The binder, an 84-residue minibinder, covers a surface made mostly of loops on a pentapeptide repeat-containing protein from Methylovulum psychrotolerans. Charged, polar and hydrophobic side chains lie side by side there.

Target sequence: MSGWGDVLIKIAFVDGHQVVEIDAPTLAGVNLDDFSLHRALLENQNLSGASFKGADLRGAFLTSAVMSGCNFEEALLMTAFMDDAIIDNANFYKAKLMSTVFKRAILTNANFLDADVCHADFENADLSNANMECARIGSASFKNAKYSSKTQWPMGFDPREVGAVLVGDGAE

Starting binder: MSSLEDLDDEELQEILDELVDTFDFSEEFKEKARKLSKKEKQRVLNGLQAYAKNVHEEHRQGVAPPPEANDETDAEFFRNVLKQ

All structures and binding effects described here come from computation rather than measurement. Each candidate makes substitutions in the template, the best binder so far, and is compared with it.

Binder D21, in helix 1, grazes target H38. Does D21→E help or hurt?

Prediction: Neither. The longer acid forms a salt bridge with target R58, to no evident benefit.

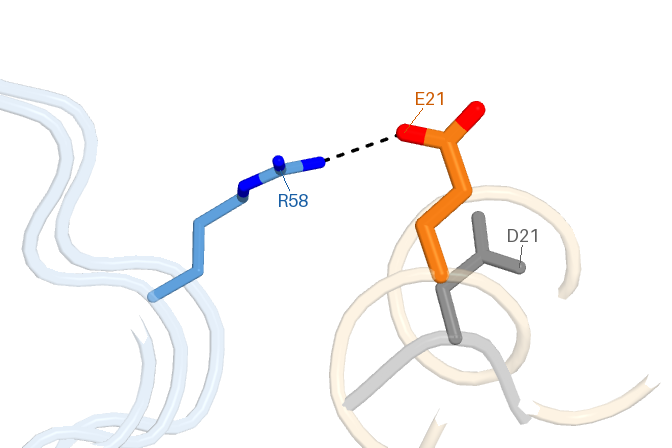
D21→E beside target R58, with the old side chain gray, the new one orange and target residues blue. The close-ups each come from a single predicted structure, whose polar contacts are dashed; the text follows the consensus of the predictions, so the two can differ.

Binder R60, in helix 3, brushes target E43, T63 and D83, while loop residue P65 has no steady partner. What happens to binding with R60→M and P65→Y?

Prediction: It probably stays level. M60 rests on target T63, and Y65 touches target V14 and hydrogen-bonds to R39, yet the template stands.

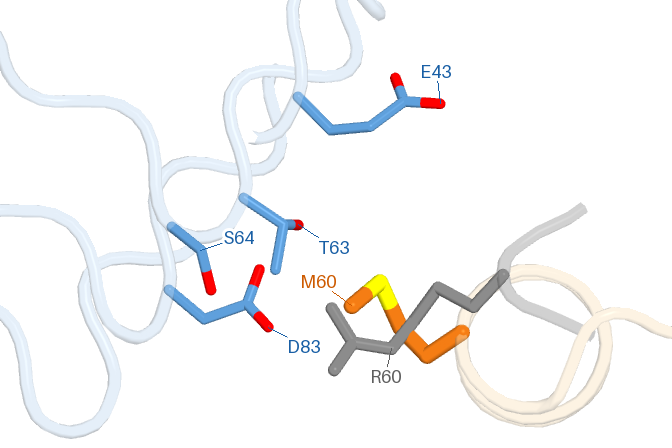
R60→M with target E43, T63 and D83.

Binder L19, in helix 1, lies against target T79. How does L19→Y alter the interaction?

Prediction: It is enhanced, and this candidate becomes the template. The ring reaches target S99 as well as T79, probably covering more surface than leucine can.

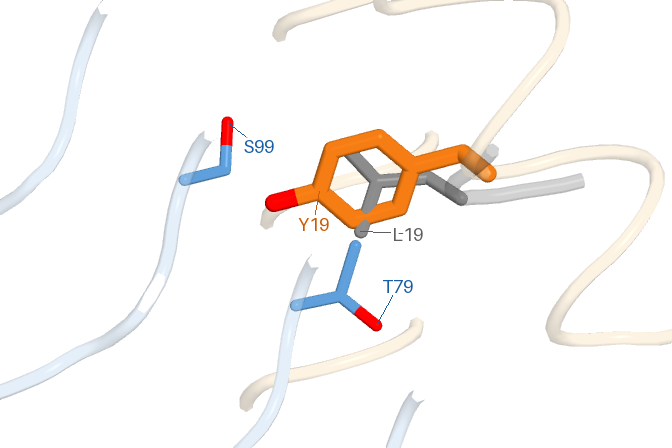
L19→Y with target T79 and S99.

Binder R60 now forms a salt bridge with target D83. Would binding be better or worse after R60→K?

Prediction: Neither, it should be similar. Lysine keeps the charge but finds no steady partner, suggesting that the bridge contributes little.

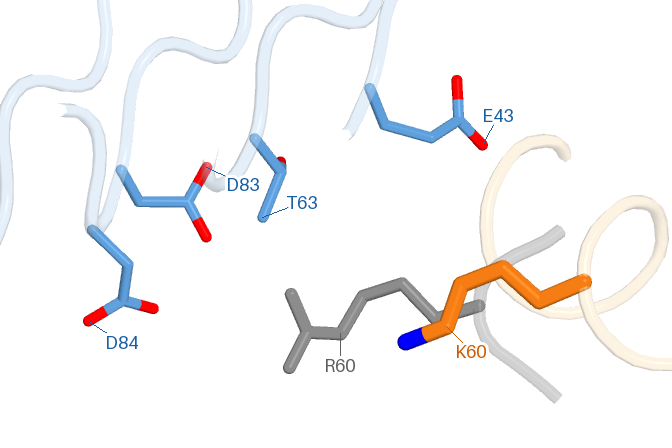
R60→K with target E43, T63, D83 and D84.

Binder E14, in helix 1, touches target M98 and pairs with R136, but sits near the like charge of D116. Does E14→Q help or hurt?

Prediction: Neither. Glutamine keeps the M98 contact and hydrogen-bonds to R136. Relief from repulsion may offset the lost salt bridge.

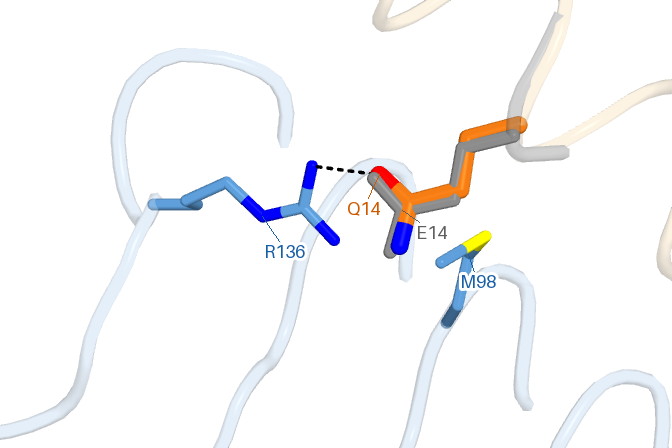
E14→Q with target M98 and R136.

Binder R60 still pairs with target D83. What happens to binding with R60→N?

Prediction: It probably stays level. Asparagine only skims target E43, so positive charge seems dispensable here.

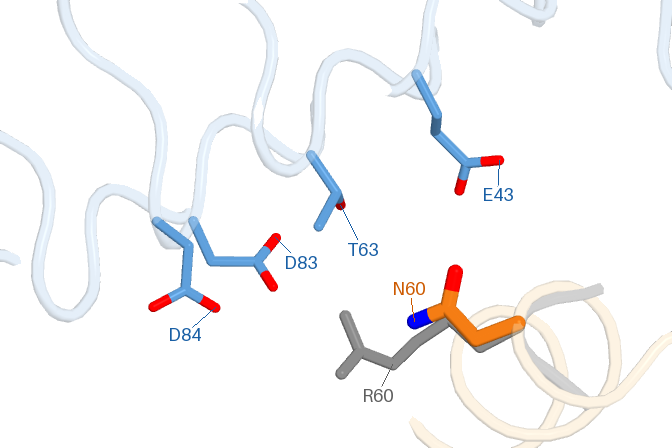
R60→N with target E43, T63, D83 and D84.

Binder E18, in helix 1, lies against target M78 and M98. How does E18→R alter the interaction?

Prediction: It is diminished, and the model cannot place the binder reliably. A positive charge plausibly suits neither the methionines nor nearby target R58.

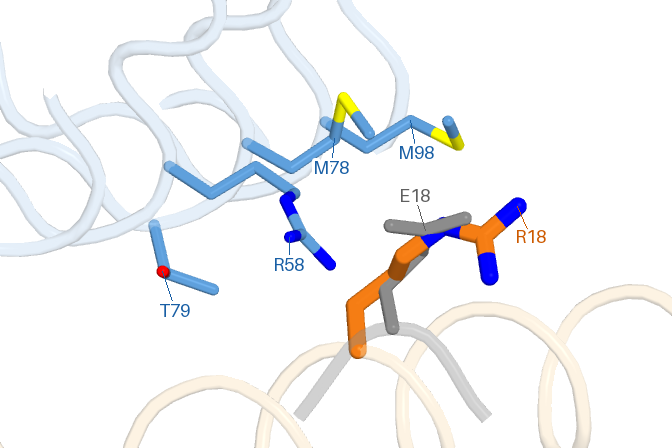
E18→R with target R58, M78, T79 and M98.

Binder Y19 covers target T79 and S99. Binder H59, in helix 3, touches target L41 and F61 and hydrogen-bonds to E43. Would binding be better or worse after Y19→F and H59→R?

Prediction: Better, and both enter the template. F19 keeps the same partners without a hydroxyl. R59 still lies on L41 and F61 but forms a salt bridge with E43. Binder H56 also gains a hydrogen bond to target D83, losing one to T63 and its F61 contact. The new charge pair may help, though neither substitution is tested alone.

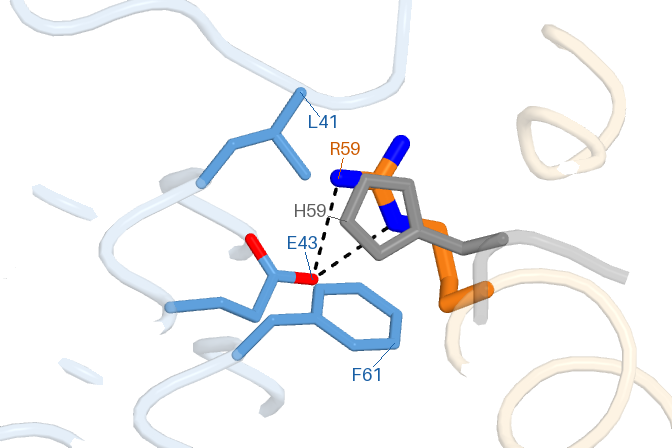
H59→R with target L41, E43 and F61.

In helix 1, binder E11 forms a salt bridge with target R136, and D21 grazes target H38 and R58. Do E11→K and D21→L help or hurt?

Prediction: They hurt badly, leaving no trustworthy binding arrangement. Lysine may repel R136, but the leucine could share the blame.

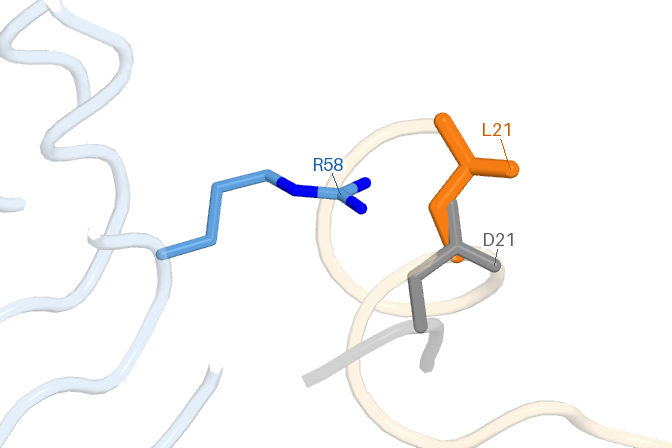
D21→L beside target R58.

Binder E11 still pairs with target R136. What happens to binding with E11→D?

Prediction: It probably stays level. The shorter acid retains the bridge and rests against R136, so length seems unimportant while the charge remains.

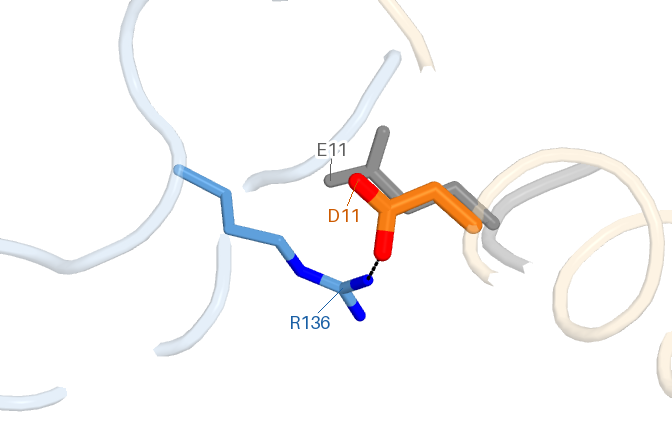
E11→D with target R136.

Binder S2, in the N-terminal loop, brushes target S139, and D21 grazes target H38 and R58. How do S2→G and D21→L alter the interaction?

Prediction: It is diminished. G2 has no steady partner. L21 touches target R58 and makes a backbone hydrogen bond with H38, while target R39 trades its contacts with binder T22 and D24 for one with F23. Both candidates carrying L21 fare worse, which casts suspicion on it without isolating it.

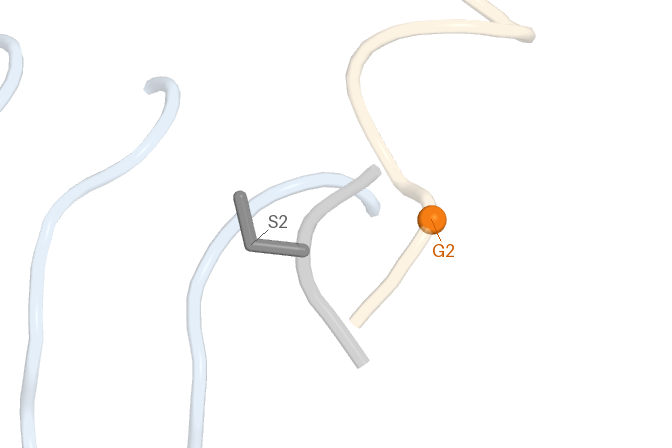
S2→G, with no target residue close enough to draw.

Binder R60 now bridges to target D83 and D84, close to the like charge of R104. Would binding be better or worse after R60→F?

Prediction: Worse, apparently. The ring finds no steady partner, and binder H56 swaps target T63 and D83 for F61. Since lysine and asparagine lose the D83 bridge harmlessly in an earlier template, the ring's bulk may be the trouble.

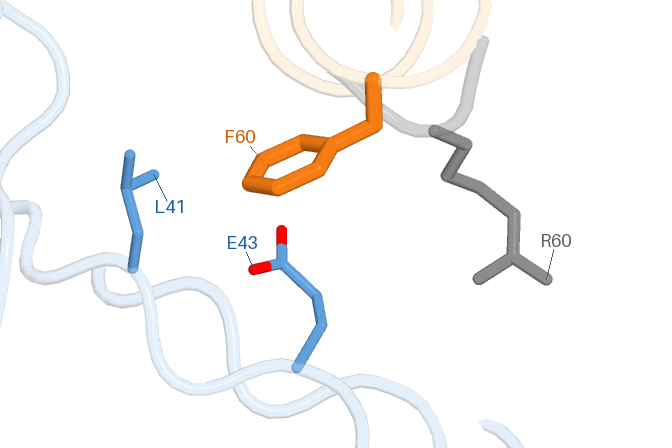
R60→F with target L41 and E43.

Binder L4, in the N-terminal loop, rests on target H119, and E18 on target M78 and M98. Do L4→V and E18→I help or hurt?

Prediction: They help greatly, and both are carried forward. V4 hardly reaches H119, which binder L7 now contacts, while I18 lies on both methionines. Binder I15 replaces E14 against M98, and binder T22 moves from target R39 and T79 to R58. A hydrophobic side chain plausibly suits the methionines better than an acid, although the two substitutions' effects cannot be separated.

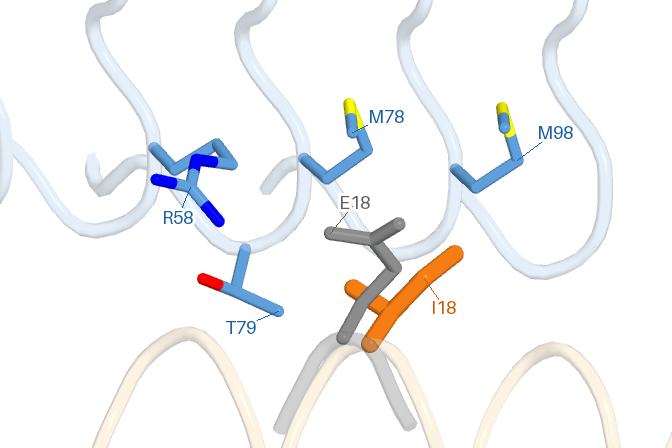
E18→I with target R58, M78, T79 and M98.

Binder S2 now hydrogen-bonds to the backbone of target H119. What happens to binding with S2→P?

Prediction: It probably improves, giving a new template. Proline nestles against target H119, D121 and S141, and binder H56 gains a hydrogen bond to target T63. Broader contact and a stiffer loop may outweigh the lost serine bond.

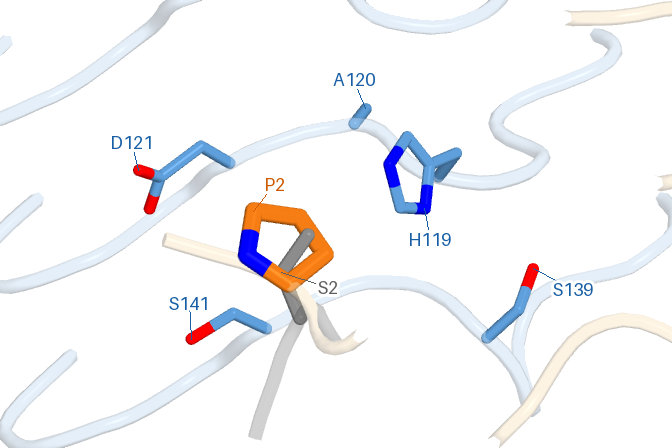
S2→P with target H119, D121 and S141.

Binder I15, in helix 1, lies against target M98 and H119. Binder R59 rests on target L41 and F61 and pairs with E43. How do I15→Q and R59→E alter the interaction?

Prediction: It is greatly diminished. Q15 keeps H119 and hydrogen-bonds to target S99 but leaves M98, and E59 retains only L41. Lost hydrophobic contact and an acid placed near E43 could both contribute.

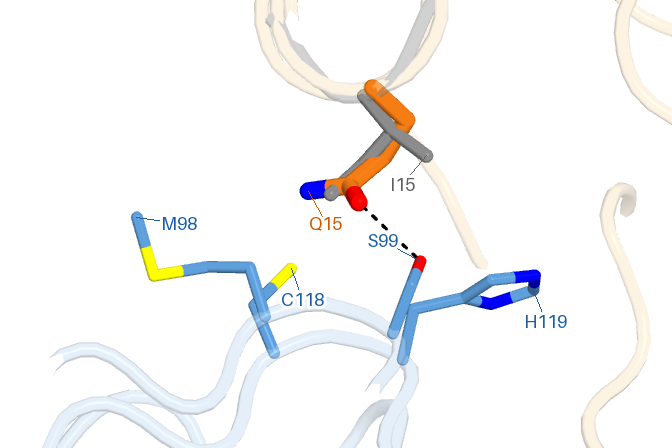
I15→Q with target M98, S99, C118 and H119.

Binder F23, at the end of helix 1, leans on target R39. Would binding be better or worse after F23→Y?

Prediction: Neither, it should be similar. The ring stays on R39 and its hydroxyl finds no partner. Binder H56 loses its hydrogen bond to target T63 at no evident cost.

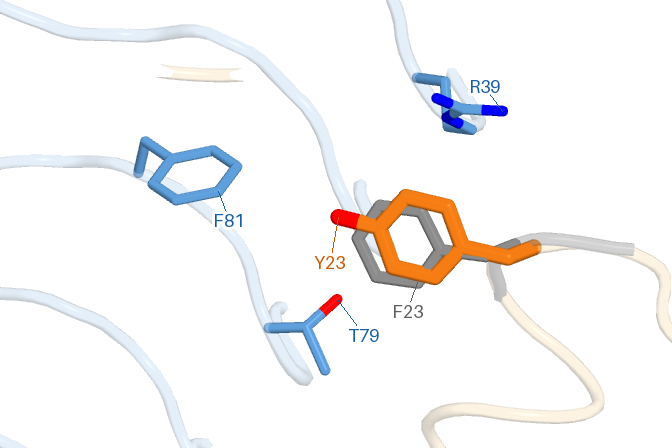
F23→Y with target R39, T79 and F81.

Binder loop residue D6 touches target S139, while R59 contacts target L41, F61 and E43. Do D6→I and R59→S help or hurt?

Prediction: They hurt. I6 has no steady partner, and S59 merely skims L41 and F61, with no salt bridge. Binder Q49 also loses its hydrogen bond to target H119. Serine is probably too short, though either substitution could be responsible.

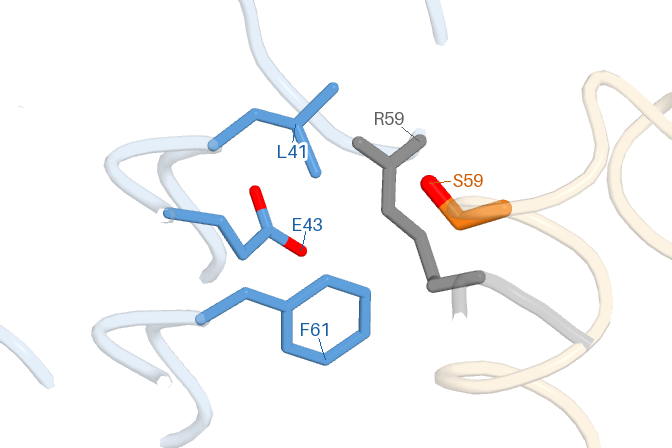
R59→S with target L41, E43 and F61.

Binder D24, in the loop after helix 1, brushes target H38 and R39. What happens to binding with D24→W?

Prediction: It probably deteriorates sharply. Tryptophan reaches target V14, but binder M1, D6 and E11 lose their contacts with target E123, S139 and C118. These distant losses suggest that the bulky ring shifts the whole binder.

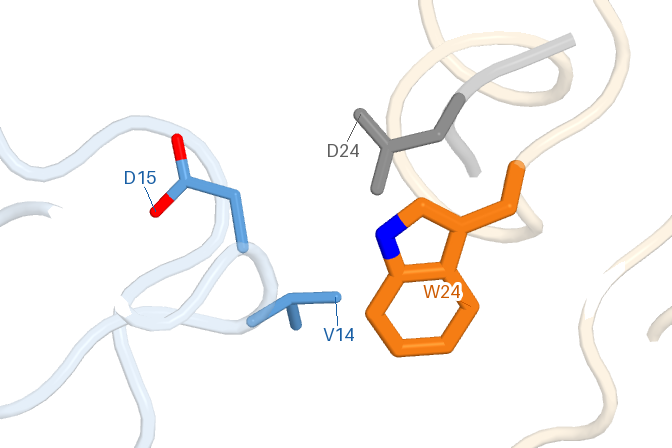
D24→W with target V14 and D15.

The best design is therefore the template carrying S2→P, L4→V, E18→I, L19→F and H59→R. It is predicted to bind far better than the starting binder, and its interface is modelled with confidence.

Final binder: MPSVEDLDDEELQEILDIFVDTFDFSEEFKEKARKLSKKEKQRVLNGLQAYAKNVHEERRQGVAPPPEANDETDAEFFRNVLKQ

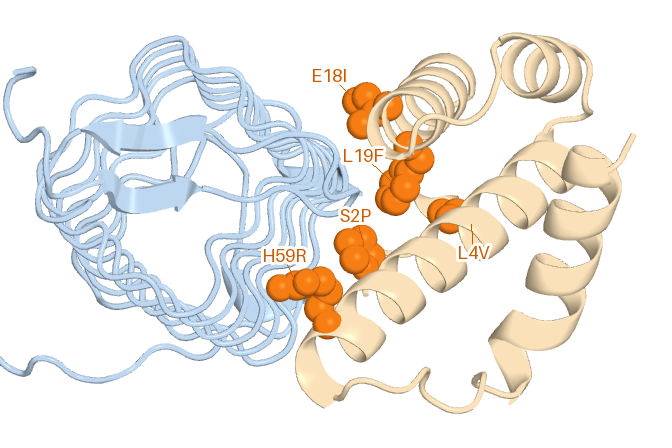
The final complex, with the target pale blue, the binder pale orange and side chains that differ from the start as orange spheres.

For this target, the predictions favor hydrophobic side chains along helix 1: I15 and I18 against target M98, with I18 also on M78, and an aromatic ring at binder position 19 over target T79 and S99. They favor proline at binder position 2 beside target H119. In helix 3, they favor arginine at 59, long enough to lie across target L41 and F61 and pair with E43, while binder H56 contacts target T63, F81 and D83. The support for positions 15, 18 and 59 comes partly or wholly from paired substitutions.

Either acid appears to serve at binder position 11, near target R136, and the conservative changes at 14, 21 and 23 make little predicted difference. The predictions disfavor arginine at 18, phenylalanine at 60 and tryptophan at 24. Less certainly, they argue against lysine at 11, glutamine at 15, leucine at 21, and a short or acidic side chain at 59.